# Substitutions in a nanobody directed at an HNH domain-containing protein

The target is an HNH domain-containing protein from Cyanophyceae.

Target sequence: MATACFGECPLCGRSLKLTFHHLIPKKLHRRTRFKKAYSKAELNQGVWICRLCHDGIHDHYDEMALAKHFPTLESIKTDPKIQRHAEWVAKQKVRC

Starting nanobody, numbered sequentially along the chain: QVQLVESGGGLVQVGGSLRLSCVVSGSIFGPTIMGWYRQAPGKRREMVADIVGRAFTDYAGSVKGRFTISRDNAKKTSYLQMNNVKPEDTGVYYCRLDTTGSYWGQGTQVTVSS

Predicted structure:
């Protein structure tokens, strides 16, 4: 059986399968501004969050907004729009 | 463990300049936001400037054009260059580091005198 990343989502608090969110979105990594501003190790950093929270982040903000305003887990967690979405996600049932 | 130490505060005359430094000790992983906040007596702590990596900067409207934030990643240091200071710039200046959590320095006093 394939092993997947499971754990508590740091945004919604549910325990389920997690997905990886690059803090600096991957589409931006080859742009000169980002290559100059960050090491490859920094660009590869991310957080494990559930699919619904991950989708919500990208539904609210485009890649440049994410890189500019939300490059850390702390900045994501404290955003009122993301908090509101995560509160809704926290109420959703985990389905098999 | 991460610790932040501010330096460079002190007395400065109106219209003068001062440079604050914040040295980060400990391990830092991933992208960070480094920032400067200030608190005047009787007021809430307010954002002054922040810098995301070396890619983006942002400033409070009251300091835009007079203050400049920068960082030196090799030295794990952020700087706040304060030019053309005004009496309202008086307060305790705090360094902030934002990663998976928030870290704050102890603060450094800046006093603008006429």
């Amino acid at each position: 059986m394939a092993t997947a990343c499971f754990g508590e989502c740091p945004l919604c608090g549910r325990s389920l399968k997690l997905t990886f969110h690059h803090l600096i979105p991957k589409k931006l990594h080859r742009r000169t501004r980002f290559k100059k501003a960050y090491s490859k190790a920094e660009l590869n950093q991310g957080v494990w969050i559930c699919r619904l929270c991950h989708d919500g982040i990208h539904d609210h903000y485009d890649e440049m907004a994410l890189a500019k305003h939300f490059p850390t887990l702390e900045s994501i967690k404290t955003d009122p729009k993301i908090q509101r979405h995560a509160e809704w996600v926290a109420k959703q049932k985990v389905r098999c | 463990q991460v610790q932040l130490v501010e330096s460079g505060g002190g007395l400065v005359q109106v219209g003068g300049s001062l440079r604050l430094s914040c040295v980060v000790s400990g391990s830092i992983f991933g992208p960070t936001i480094m920032g400067w906040y200030r608190q005047a007596p009787g007021k809430r702590r307010e954002m002054v400037a922040d810098i995301v990596g070396r890619a983006f900067t942002d400033y409070a409207g009251s300091v835009k054009g007079r203050f400049t934030i920068s960082r030196d990643n090799a030295k794990k240091t952020s700087y706040l260059q304060m030019n053309n200071v005004k009496p309202e710039d008086t307060g305790v200046y705090y360094c902030r580091l934002d990663t998976t959590g928030s870290y704050w320095g102890q603060g450094t006093q800046v006093t603008v005198s006429s």

Every structure and change in binding described here is a computational prediction rather than an experimental observation.

1. In the computational screen, G53K is predicted to weaken binding. The nanobody's Gly53, in CDR2, only grazes target Tyr38. With lysine there, the complex cannot be modelled reliably, so contacts offer no explanation. The starting nanobody remains the current lead.

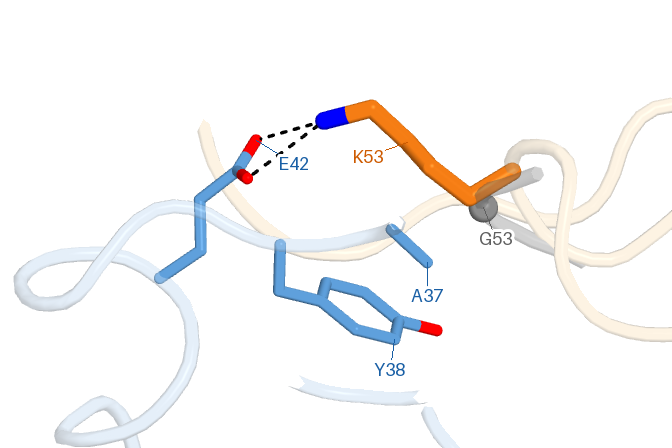
G53K beside target Ala37, Tyr38 and Glu42, with the old side chain gray, the new one orange and target residues blue. These views use one predicted model apiece and draw its polar contacts as dashes; a bond that most other predictions lack is treated as absent in the text.

2. Relative to the current lead, P31G/R54K greatly weakens the predicted association. Pro31 in CDR1 nestles against target Leu23, Ile24, Tyr38, Gln45 and Pro71, whereas Arg54 in CDR2 merely brushes target Lys36 and Ala37. The variant has no dependable binding geometry. Glycine would remove the proline ring and loosen the loop, a plausible cause, although the two substitutions are not tested separately.

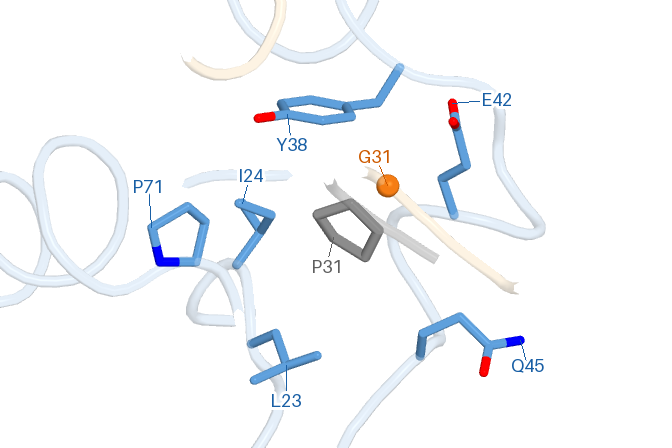
P31G, superimposed on the earlier design's pose, among target Leu23, Ile24, Tyr38, Gln45 and Pro71.

3. Should A55L/D58N be adopted, the target is expected to be held more tightly. In CDR2, Ala55 reaches only target Arg33, while leucine extends to Phe34, Ala37 and Tyr38 as well. Neither Asp58 nor Asn58 makes a lasting contact. Fuller nonpolar packing against this helical region may explain the gain, but this comparison does not isolate it. Both substitutions are carried forward.

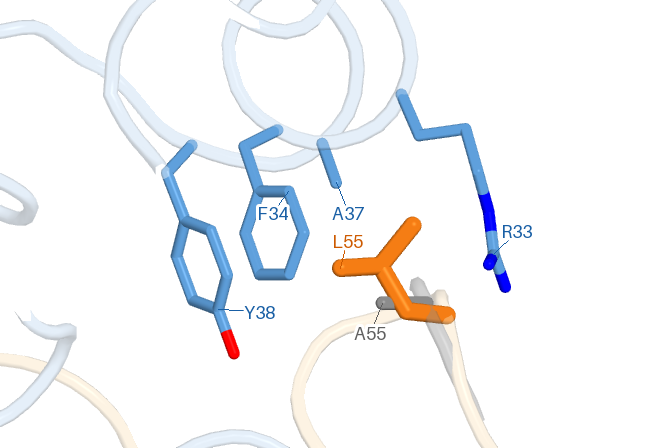
A55L beside target Arg33, Phe34, Ala37 and Tyr38.

4. The screen predicts that G53K/T100Y strengthens binding. Unlike glycine, Lys53 lies along target Ala37 and Tyr38 and forms a salt bridge with Glu42. In CDR3, Thr100 only skims target Leu73 and Glu74, whereas Tyr100 rests against target Leu23 and Val47 and hydrogen-bonds to Gln45. Nanobody Asp98 gains packing with target Tyr-free loop residue Thr72, and Leu55 loses target Tyr38. Since G53K alone is unfavorable in the starting nanobody, either tyrosine outweighs its cost or lysine suits the altered surroundings. This variant becomes the current lead.

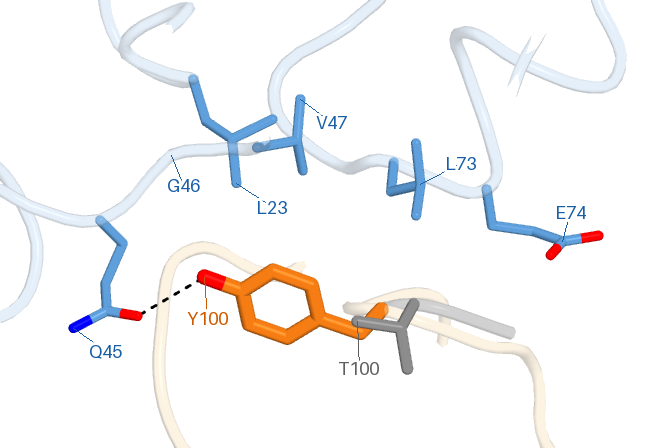
T100Y with target Leu23, Gln45, Gly46, Val47, Leu73 and Glu74.

5. Compared with the current lead, G30L/S102T weakens the modelled association. Gly30 in CDR1 lightly touches target Glu42 and Gln45, and leucine finds no stable partner. Ser102 in CDR3 sits against target Glu74, which threonine scarcely reaches. Nanobody Thr32 and Asp98 gain contacts around target Thr72, but Pro31 loses target Leu23, Ile24 and Tyr38, suggesting a costly shift of CDR1.

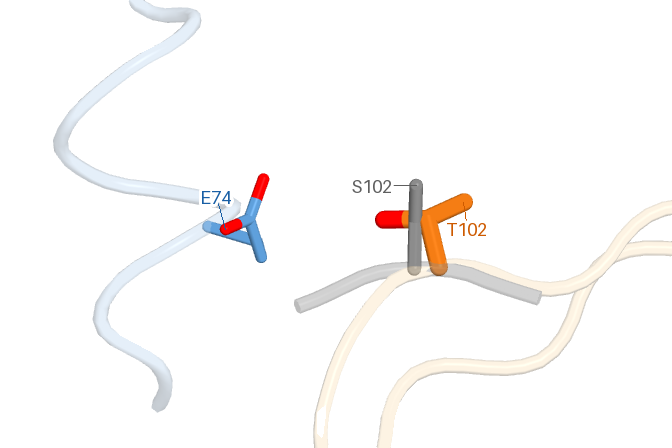
S102T beside target Glu74.

6. With I33H/T99R, the target is expected to be held far more weakly. Ile33 in CDR1 contacts target Pro71 and Thr72, and histidine retains only Pro71. Thr99 in CDR3 shares a backbone hydrogen bond with target Leu73, whereas Arg99 just grazes target Thr72. Nanobody Pro31 also loses target Leu23, Ile24 and Pro71. Disturbance of both loops probably matters, but neither substitution can be singled out.

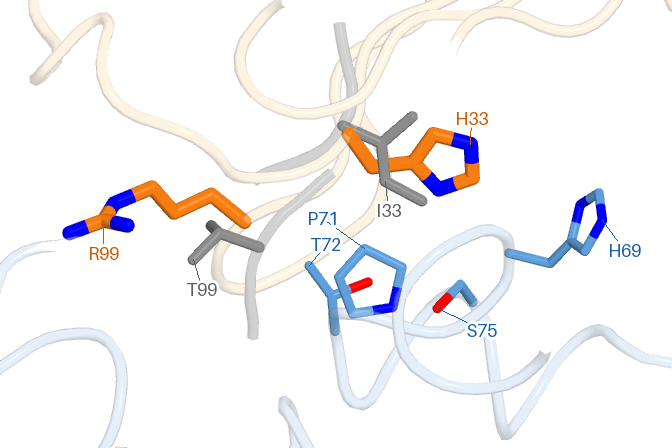
I33H/T99R with target His69, Pro71, Thr72 and Ser75.

7. In the screen, I33H/R96H is predicted to weaken binding severely. In the current lead, Ile33 covers target Pro71 and Thr72, and Arg96 in CDR3 forms a salt bridge with target Glu74. No reliable complex emerges for the variant. Histidine is more polar than isoleucine and, being short and mostly uncharged, a poor stand-in for arginine, so either interaction could suffer.

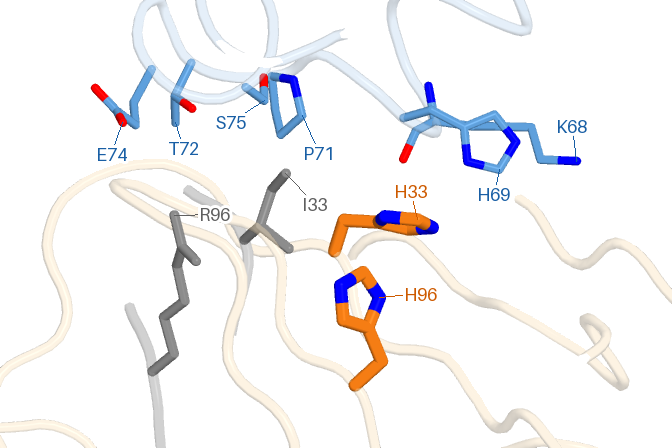
I33H/R96H near target His69, Pro71, Thr72 and Glu74.

8. Relative to the current lead, P31L/I33R weakens the computed association. Leu31 keeps most of proline's partners, adding target Glu42 and a backbone hydrogen bond to Gln45, but loses target Pro71. Arg33 trades packing against target Pro71 and Thr72 for a hydrogen bond to the backbone of His69. Nanobody Leu55 also leaves target Arg33 and Phe34. The new polar contacts apparently fail to repay the lost packing.

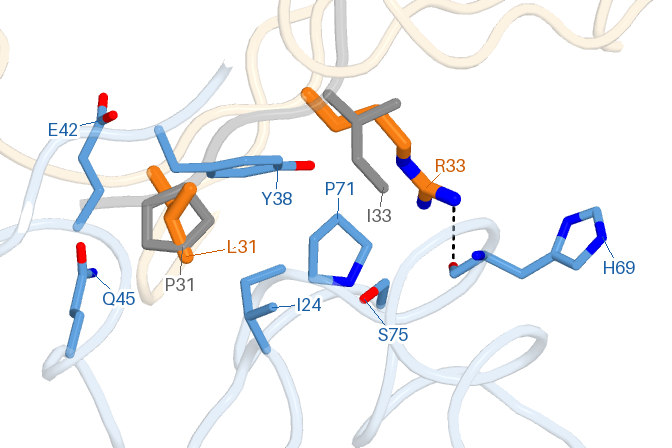
P31L/I33R among target Ile24, Tyr38, Glu42, Gln45, His69 and Pro71.

9. Should V52M/L55W be adopted, a much weaker hold on the target is predicted. In CDR2, Val52 rests on target Pro71, and Leu55 on target Arg33, Phe34 and Ala37. Both replacements are larger, so crowding is possible, but the variant cannot be placed with enough certainty to show it.

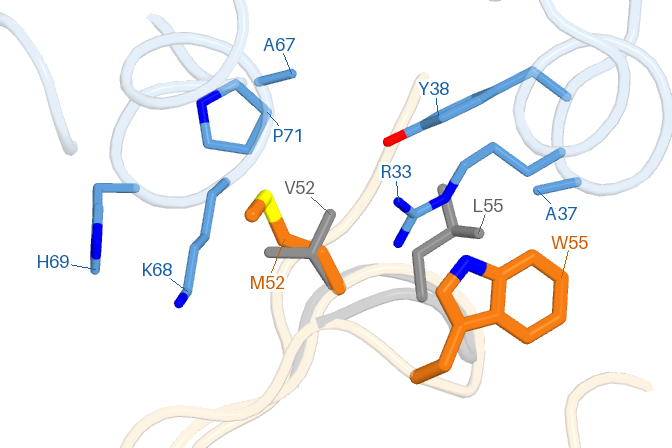
V52M/L55W, superimposed on the earlier design's pose, near target Arg33, Ala37, Tyr38 and Pro71.

10. The screen predicts weaker binding for T32I/Y100I. In CDR1, Thr32 hardly meets target Thr72, while Ile32 lies against target Tyr38, Pro71 and Thr72. Ile100, however, gives up tyrosine's contacts with target Leu23, Val47 and Gln45, presumably for lack of reach and a hydroxyl group. Nanobody Pro31 again loses target Leu23, Ile24 and Tyr38. New hydrogen bonds from nanobody Asn58 and Asp98 do not appear to compensate.

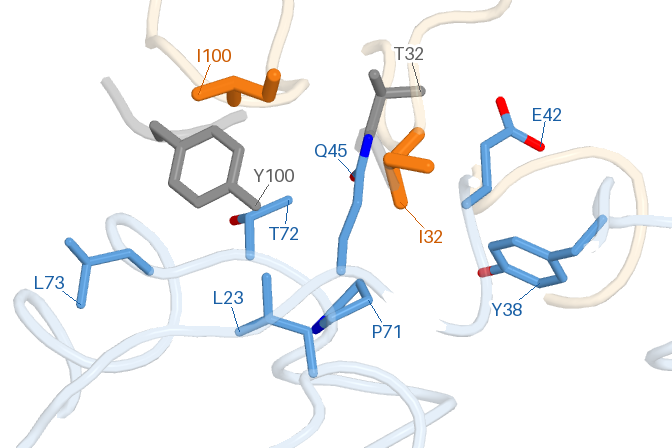
T32I/Y100I with target Leu23, Tyr38, Gln45, Pro71 and Thr72.

11. Against the current lead, D98Q leaves the predicted association about the same. Asp98 in CDR3 contacts target Thr72 and Glu74, and glutamine keeps only Glu74. Meanwhile, nanobody Tyr100 gains target Leu73, and Ser102 hydrogen-bonds to target Glu74. These exchanges may balance, and a negative charge at position 98 seems dispensable. Asp98 is retained.

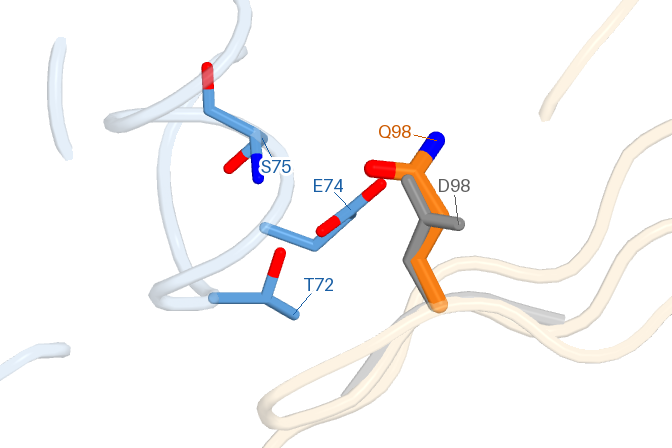
D98Q beside target Thr72, Glu74 and Ser75.

12. With F56Y, the target is expected to be held about as tightly as before. Phe56 in CDR2 lies among target Arg33, Phe34, Met64, Ala67 and Lys68. Tyrosine keeps the packing against Lys68 and hydrogen-bonds to Arg33, which may offset its reduced nonpolar contact. The current lead keeps Phe56.

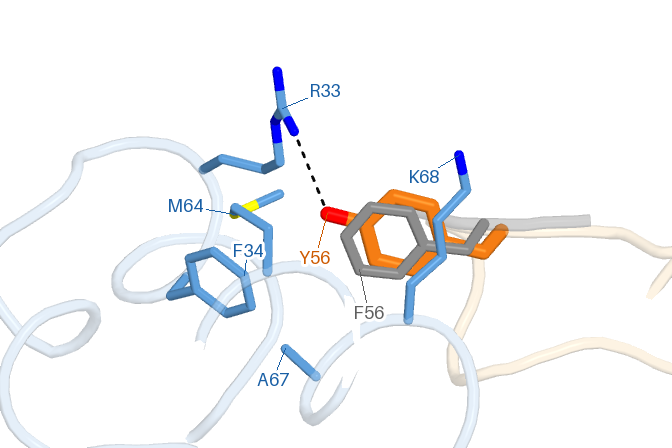
F56Y among target Arg33, Phe34, Met64, Ala67 and Lys68.

13. In the screen, L55A is predicted to weaken binding greatly. Leu55 spans target Arg33, Phe34 and Ala37, whereas alanine only brushes Ala37. Because nanobody Asn58 stays in place, this reversal isolates the value of leucine, whose longer nonpolar side chain probably fills space against the target helix.

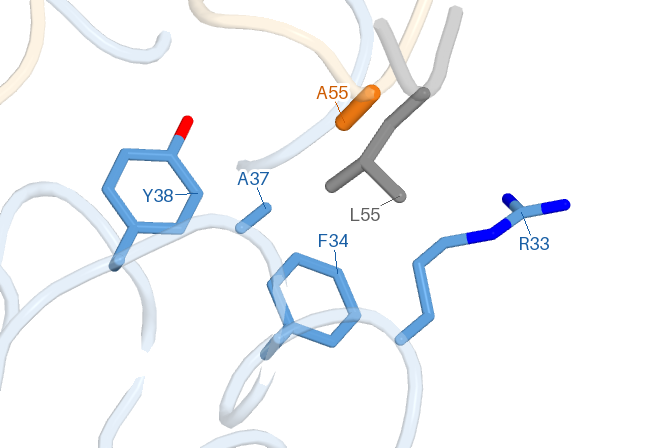
L55A beside target Arg33, Phe34, Ala37 and Tyr38.

14. Relative to the current lead, T99Y makes little difference to the modelled association. The backbone hydrogen bond from position 99 moves from target Leu73 to Glu74. Nanobody Tyr100 exchanges target Leu23 for Leu73, and Ile33 loses target Thr72. An interaction made through the main chain may explain why this much larger side chain is tolerated. The substitution is not carried forward.

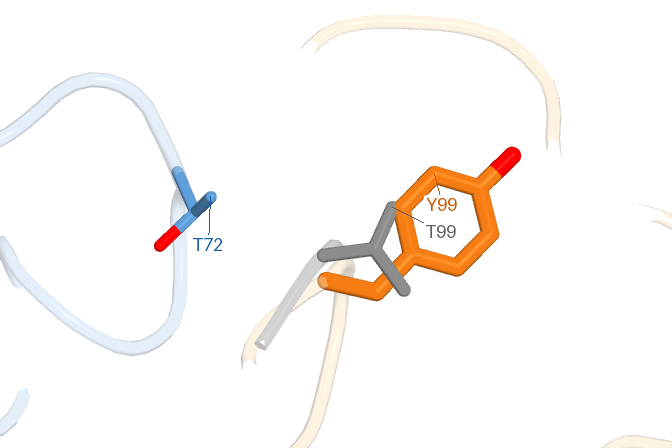
T99Y beside target Thr72.

15. Should F56I be adopted, the target is predicted to be held far more weakly. The ring of Phe56 bridges target Arg33 and Phe34 on one side and Met64, Ala67 and Lys68 on the other, while the variant yields no trustworthy placement. Since tyrosine is tolerated, the site seems to need the reach and flat face of an aromatic ring, beyond hydrophobicity alone.

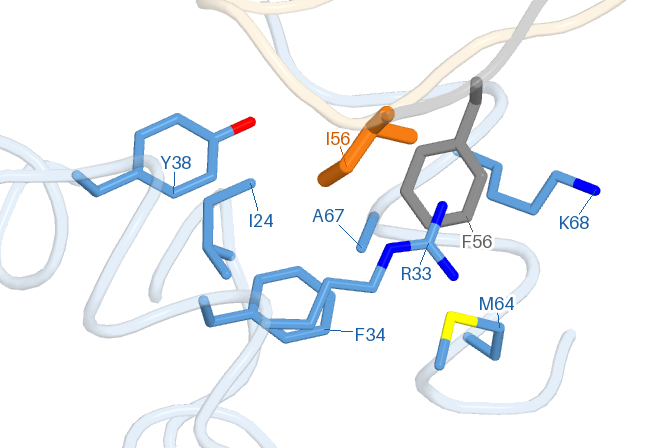
F56I among target Arg33, Phe34, Met64, Ala67 and Lys68.

16. The screen predicts much weaker binding for P31Y/F56Y. Pro31 normally fits among target Leu23, Ile24, Tyr38, Gln45 and Pro71, but the variant's contacts cannot be assigned reliably. F56Y alone is roughly neutral, which implicates P31Y or the combination. Tyrosine may be too bulky for the site that proline occupies.

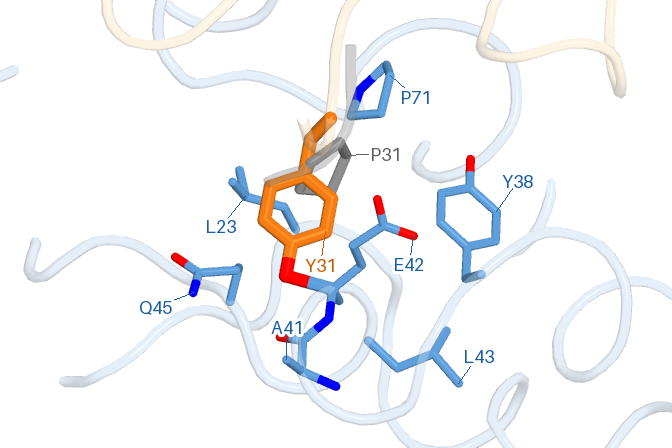
P31Y near target Leu23, Tyr38, Glu42, Gln45 and Pro71.

17. Compared with the current lead, T99N strengthens the predicted association. Threonine and asparagine make the same backbone hydrogen bond with target Leu73, so the contacts at this position do not explain the gain. The substitution is carried forward.

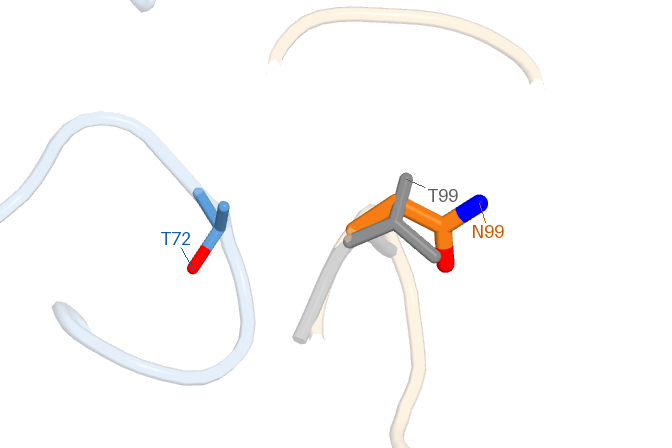
T99N beside target Thr72.

The best design overall is variant 17, which carries G53K/A55L/D58N/T99N/T100Y. It is predicted to bind far better than the starting nanobody, with moderate confidence in the modelled interface.

Final sequence: QVQLVESGGGLVQVGGSLRLSCVVSGSIFGPTIMGWYRQAPGKRREMVADIVKRLFTNYAGSVKGRFTISRDNAKKTSYLQMNNVKPEDTGVYYCRLDNYGSYWGQGTQVTVSS

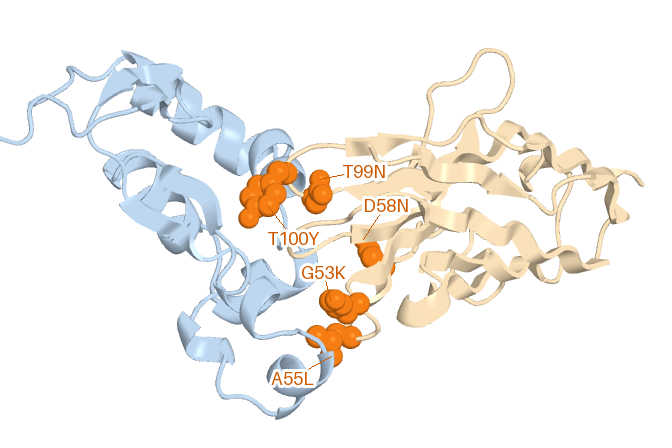
The whole final complex, with the target pale blue, the nanobody pale orange and side chains that differ from the start shown as orange spheres.

The predictions favor a binder built around close nonpolar packing. Compact Pro31 fits against target Leu23, Ile24 and Tyr38, and joins Ile33 and Val52 around target Pro71. The clearest single-substitution evidence supports leucine at binder position 55, against target Arg33, Phe34 and Ala37, and an aromatic ring at position 56, between target Arg33 and Lys68.

Polar contacts complete the favored interface: Lys53 pairs with target Glu42, Arg96 pairs with target Glu74, and Tyr100 hydrogen-bonds to target Gln45 and Gly46 while covering Leu23 and Val47. None of these has been shown to help on its own. Binder position 99 engages the target through its backbone and does best with asparagine among the residues tried, while position 98 accepts aspartate or glutamine.

The predictions argue against shrinking Leu55 to alanine or removing the ring at position 56. They also disfavor every tested pair of substitutions that replaces Pro31, puts histidine or arginine at position 33, or enlarges positions 52 and 55 together. New contacts elsewhere appear to be a poor exchange for pulling Pro31 off its nonpolar patch.